# Antibody Fv variants against a bacterial 8-oxo-dGTP diphosphatase

The target is a bacterial 8-oxo-dGTP diphosphatase, an enzyme that hydrolyses an oxidized nucleotide. The binding site combines strands bearing hydrophobic and charged side chains, acidic residues on helices, and several loops.

Target sequence: MNIISVSAGIILNDRKEILLTERISTDKIFSGWEFPGGKLEKDENAEQALIRELKEELNVLVKVESYCLDAIHHYPNISVNLTAFYCRIVSGEPNLIVHNGLKWVKYNELLSYQLLPADIPIAKKIIEDFKNAKN

Starting Fv: VH: EVQLVESGGGLVQPGRSLRLSCTASGFIVEDYFIDWVRQAPGKGLEWVAEIANIVRDGHTEYAESVKGRFTISRDDSKSIVYLQMNSLRTEDTALYYCTRGEPDFRSFYDKDGMEVWGKGTTVTVSS VL: DIQMTQSPSSVSASVGDRVTITCRASQSILIFLNWYQQKPGKAPKLLIYKARRLESGVPSRFSGSGSGTDFTLTISSLQPEDFASYFCQQDKKFPLTFGGGTKVEME

All structures and outcomes here come from computation rather than measurement. Binder residues are marked HC (heavy chain) or LC (light chain) and numbered sequentially along each chain; unmarked residues are the target's. Each candidate is compared with the parent, the best design so far.

## Candidate 1

In HC p.Ile54His + HC p.Val55Trp + LC p.Phe94Glu, the outgoing residues touch Pro76, Tyr75 and the Thr26–Asp27 pair, respectively. Predicted affinity is compromised, and the parent stays.

The model cannot place this binder reliably. Repulsion between LC Glu94 and Asp27, or crowding by the tryptophan, may contribute.

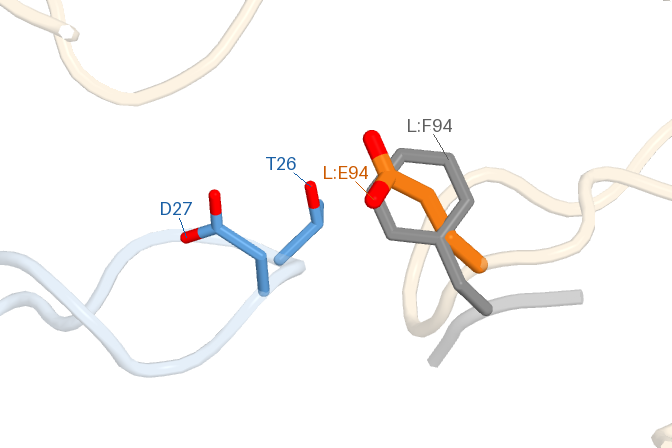
LC p.Phe94Glu beside Thr26 and Asp27, with the old side chain gray, the new one orange and target residues blue. Each close-up shows one of several predicted models, with close polar atoms joined by dashes; a bond that most other predictions lack is treated as absent in the text.

## Candidate 2

Here HC p.Asp104Phe + HC p.Phe105Leu is examined. The aspartate grazes Arg23, while the original phenylalanine lies against Ile4, Val6, Gly38 and Lys39. Predicted binding is greatly diminished, and both changes are dropped.

No dependable structure emerges, so contacts cannot explain the decline.

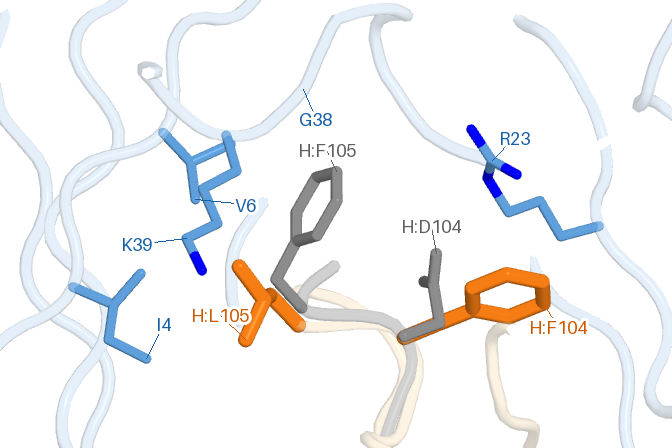
HC p.Asp104Phe + HC p.Phe105Leu with Ile4, Val6, Arg23, Gly38 and Lys39.

## Candidate 3

LC p.Lys92Arg + LC p.Lys93Thr replaces two lysines that brush Thr26, the second also skimming Lys28. With these changes, the binder is predicted to hold the target more firmly and becomes the parent.

LC Arg92 hydrogen-bonds to Asn100 and, through its backbone, to Lys28, which also bonds to LC Thr93. These bonds plausibly outweigh having arginine near the positive Lys28.

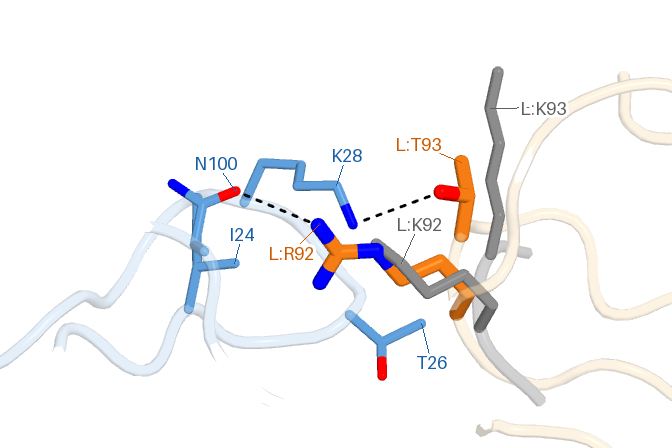
LC p.Lys92Arg + LC p.Lys93Thr with Thr26, Lys28 and Asn100.

## Candidate 4

HC p.Phe105Pro + LC p.Phe32Arg removes two rings, the first contacting Ile4, Lys39 and Ile78, the second Val98. In summary, the prediction is an improvement, and both changes carry forward.

HC Pro105 keeps Ile4 and Lys39, while LC Arg32 only skirts Ile24 and Thr26. These contacts do not explain the gain, although proline may favor a suitable loop shape.

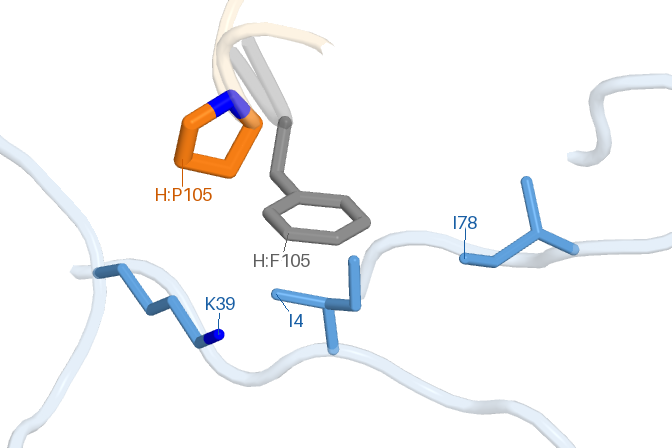
HC p.Phe105Pro with Ile4, Lys39 and Ile78.

## Candidate 5

The changes are HC p.Ile54Leu + HC p.Arg106Ile + LC p.Phe94Asn. HC Ile54 touches Pro76, and LC Phe94 touches Thr26 and Asp27. HC Arg106 contacts Arg23, forms salt bridges with Glu34 and Asp119, and bonds to the Phe35 backbone. Predicted affinity is essentially unaltered, so the parent stays.

HC Leu54 keeps Pro76, HC Ile106 meets Val6, Arg23 and Gly38, and LC Asn94 bonds backbone to backbone with Thr26. New packing may offset the lost salt bridges.

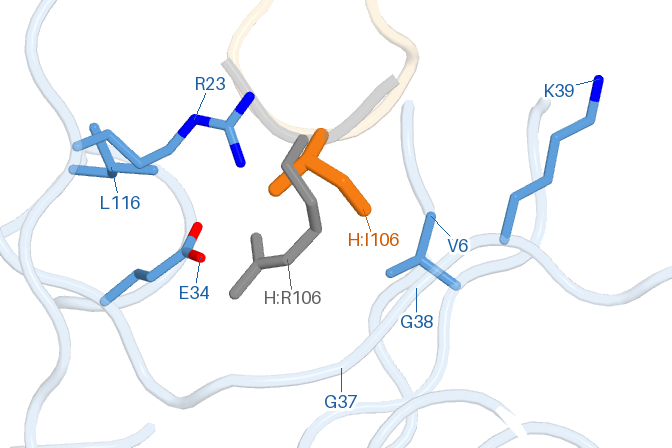
HC p.Arg106Ile with Val6, Arg23, Glu34 and Gly38.

## Candidate 6

Here HC p.Phe108Leu + LC p.Arg53Thr is examined. The phenylalanine nestles against Tyr75, Ile78 and Val80; the arginine pairs with Glu53 and Glu56, close to Arg52. Modelled binding is diminished, and the parent is kept.

HC Leu108 reaches only Tyr75, and LC Thr53 makes no lasting contact. Lost hydrophobic packing, lost salt bridges or both could be responsible.

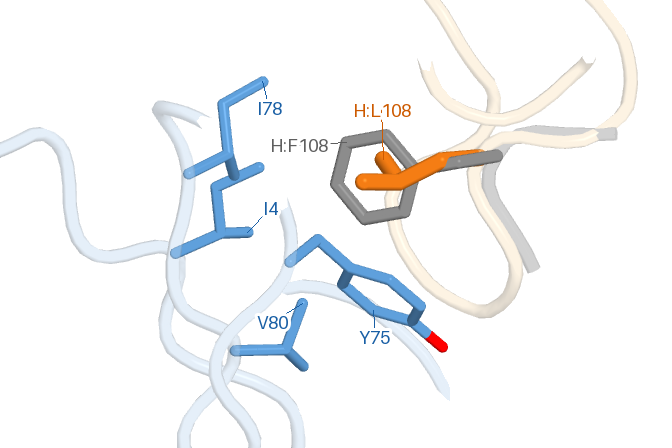
HC p.Phe108Leu with Ile4, Tyr75, Ile78 and Val80.

## Candidate 7

HC p.Arg106Tyr + LC p.Phe94Arg replaces the arginine bridging Glu34 and Asp119 and the ring over Thr26 and Asp27. With this pair, the binder is expected to hold the target far less firmly, and neither change is kept.

Its placement is too uncertain to assign contacts. A rigid tyrosine may fit poorly where arginine and isoleucine are accommodated, but the LC change could also matter.

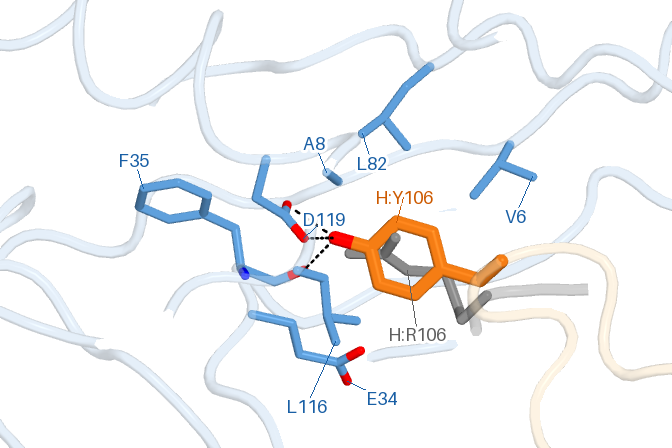
HC p.Arg106Tyr with Glu34, Phe35, Leu82 and Asp119.

## Candidate 8

The changes are HC p.Arg56Gln + HC p.Tyr109Arg + LC p.Phe94Met. HC Arg56 pairs with Asp27 and touches Phe30, HC Tyr109 contacts Ser25, Phe30 and Leu116, and LC Phe94 covers Thr26 and Asp27. Overall, the computed result is an improvement, giving a new parent.

HC Gln56 hydrogen-bonds to Asp27 and meets Ile29, HC Arg109 keeps Phe30, and LC Met94 preserves the ring's contacts. A better fit around this target loop is plausible, though no single change can be credited.

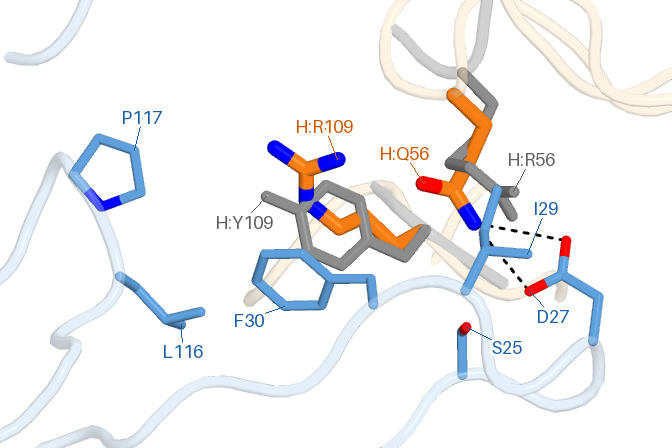
HC p.Arg56Gln + HC p.Tyr109Arg with Ser25, Asp27, Ile29, Phe30 and Leu116.

## Candidate 9

HC p.Arg106Lys + HC p.Ser107Thr + HC p.Arg109Glu alters residues that engage Glu34 and Asp119, Leu116, and Phe30, respectively. Predicted affinity is severely compromised, and the parent stands.

All these contacts survive, but HC Lys106 does not reach Arg23, and HC Gln56 loses Asp27 and Ile29. The added negative charge may unsettle binding at that loop, although the contacts hardly explain so large a decline.

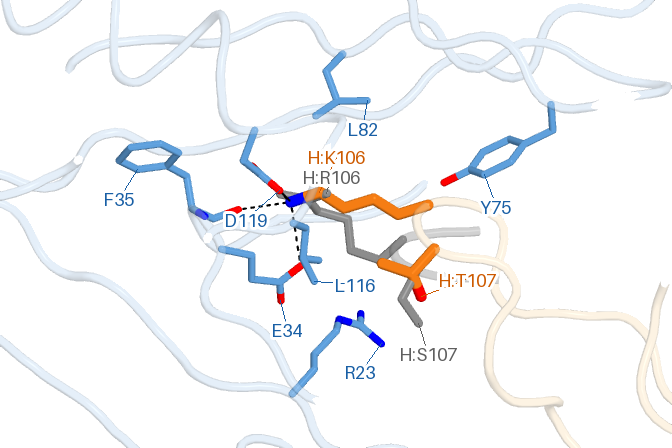
HC p.Arg106Lys + HC p.Ser107Thr with Arg23, Glu34, Leu116 and Asp119.

## Candidate 10

Here LC p.Ile31Tyr + LC p.Met94Lys is examined. The isoleucine rests on Ile97 and Val98, the methionine on Thr26 and Asp27. Predicted binding is diminished, and the changes are discarded.

LC Tyr31 gains a backbone bond with Ile97 but loses Val98. LC Lys94 keeps both neighbours and adds a backbone bond with Thr26. Elsewhere, HC Gln56 loses its Asp27 bond and LC Arg53 its bridge to Glu41, so the losses may outweigh the gains.

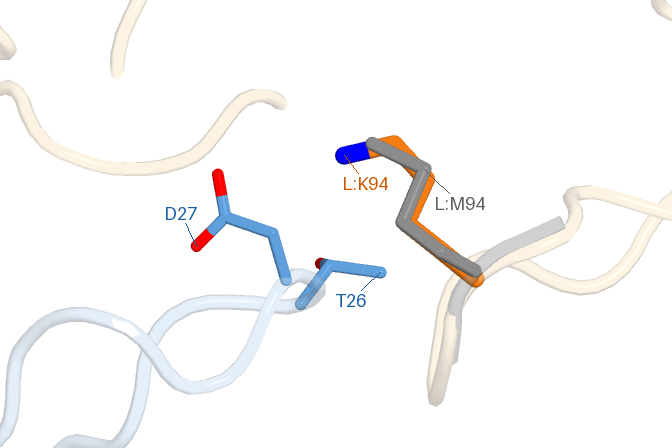
LC p.Met94Lys with Thr26 and Asp27.

## Candidate 11

HC p.Phe108Leu + HC p.Arg109Asp replaces the ring among Ile4, Tyr75, Ile78 and Val80 and the arginine on Phe30. With these changes, the modelled binder holds the target far less firmly, so the parent remains.

HC Leu108 retains only Tyr75. HC Asp109 keeps Phe30 and gains a salt bridge with Arg23, but HC Gln56 again loses Asp27 and Ile29. The new bridge apparently cannot compensate.

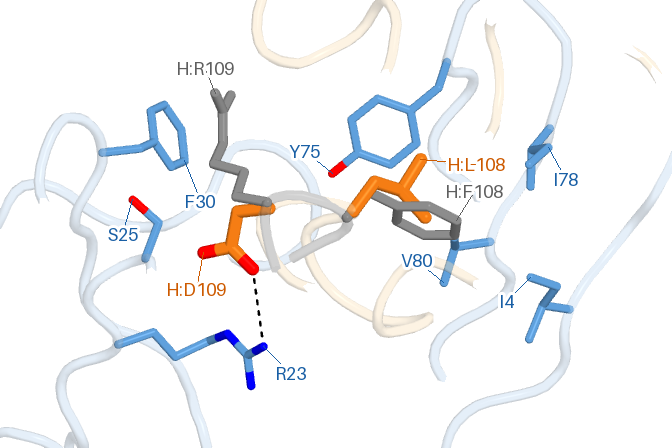
HC p.Phe108Leu + HC p.Arg109Asp with Ile4, Arg23, Phe30, Tyr75, Ile78 and Val80.

## Candidate 12

In HC p.Ser107Asn + HC p.Phe108Met + LC p.Thr93Val, the outgoing serine touches Leu116, the phenylalanine occupies the hydrophobic patch around Ile78, and the threonine grazes Thr26 and Lys28. In summary, the prediction is a setback, and nothing carries forward.

HC Asn107 shifts to Arg23, and HC Met108 reaches only Tyr75. LC Val93 stays peripheral, while LC Arg92 loses its bonds to Lys28 and Asn100. Losses on either chain could account for the result.

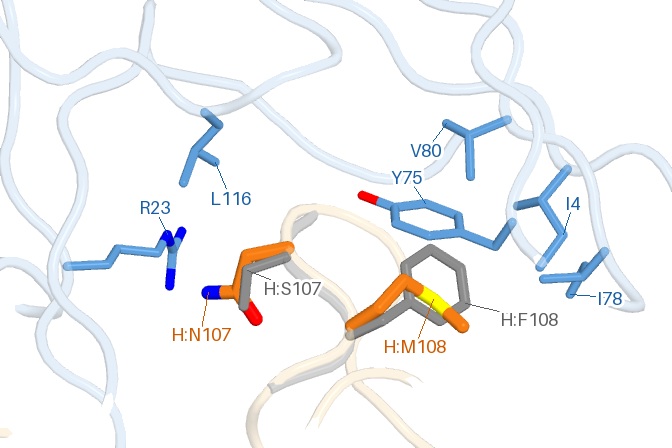
HC p.Ser107Asn + HC p.Phe108Met with Arg23, Tyr75, Ile78, Val80 and Leu116.

## Candidate 13

HC p.Asp31Asn + HC p.Arg109Leu + LC p.Ile31Arg alters residues contacting Asn77, Phe30 and the Ile97–Val98 pair, respectively. Predicted affinity is about the same, and the parent is retained.

HC Asn31 still bonds to Asn77, and HC Leu109 spreads across Arg23, Ile24, Ser25, Phe30 and Ser31. LC Arg31 gains a backbone bond with Ile97 but loses Val98. Gains and losses may cancel.

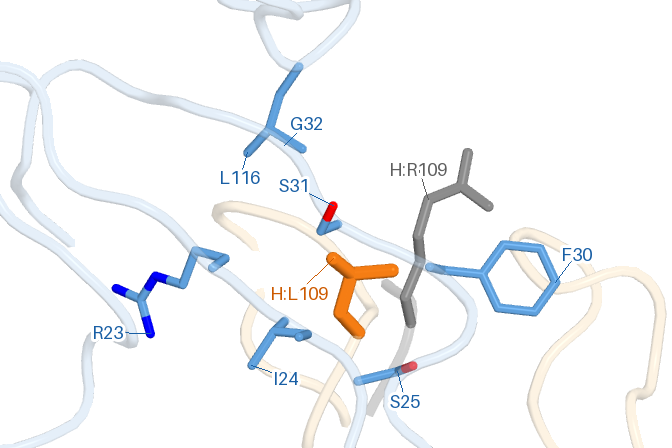
HC p.Arg109Leu with Arg23, Ile24, Ser25, Phe30 and Ser31.

## Candidate 14

Here HC p.Phe108Pro + HC p.Asp110Tyr is examined. The phenylalanine fills the hydrophobic patch, while the aspartate touches Ser25 and bonds to the Thr26 backbone and side chain. Computed binding is greatly diminished, and the parent stays.

HC Pro108 loses Ile4 and Val80. HC Tyr110 bonds to the Arg23 backbone and packs against nearby residues, but gives up Thr26. Both losses probably contribute.

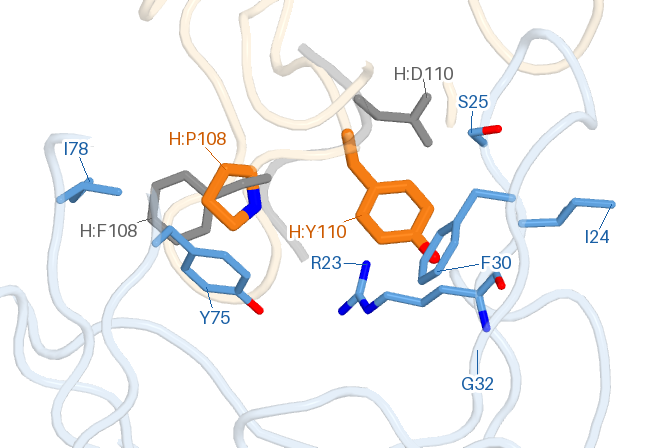
HC p.Phe108Pro + HC p.Asp110Tyr with Arg23, Ser25, Phe30, Tyr75 and Ile78.

## Overall result

Candidate 8, which includes the changes of candidates 3 and 4, ranks highest. It is predicted to bind far better than the start, with a confidently modelled interface.

Final Fv: VH: EVQLVESGGGLVQPGRSLRLSCTASGFIVEDYFIDWVRQAPGKGLEWVAEIANIVQDGHTEYAESVKGRFTISRDDSKSIVYLQMNSLRTEDTALYYCTRGEPDPRSFRDKDGMEVWGKGTTVTVSS VL: DIQMTQSPSSVSASVGDRVTITCRASQSILIRLNWYQQKPGKAPKLLIYKARRLESGVPSRFSGSGSGTDFTLTISSLQPEDFASYFCQQDRTMPLTFGGGTKVEME

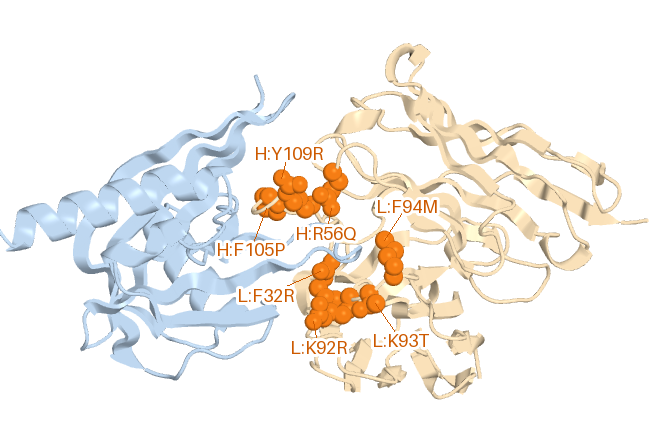
The final complex, with the target pale blue, the binder pale orange and side chains that differ from the start as orange spheres.

## What the target wants

The predictions favor phenylalanine at HC 108, spanning Ile4, Tyr75, Ile78 and Val80. Leucine, methionine and proline cover less of this patch and appear only in poorer candidates, though always alongside other changes. Arginine at HC 106 suits Glu34 and Asp119, but isoleucine appears tolerated, so the charge may be dispensable.

Around the Ser25–Phe30 loop, the favored design places hydrogen-bonding residues (HC Gln56, HC Asp110 and LC Arg92) beside packing from LC Met94 and HC Arg109. Elsewhere, compact HC Pro105 meets Ile4 and Lys39, hydrophobic LC Ile31 covers Ile97 and Val98, HC Asp104 pairs with Arg23, and LC Arg53 complements Glu41, Glu53 and Glu56.

Although no change is tested alone, the predictions argue against acidic residues at HC 109, charged residues at LC 94, tyrosine or lysine at HC 106, and removing the ring at HC 108.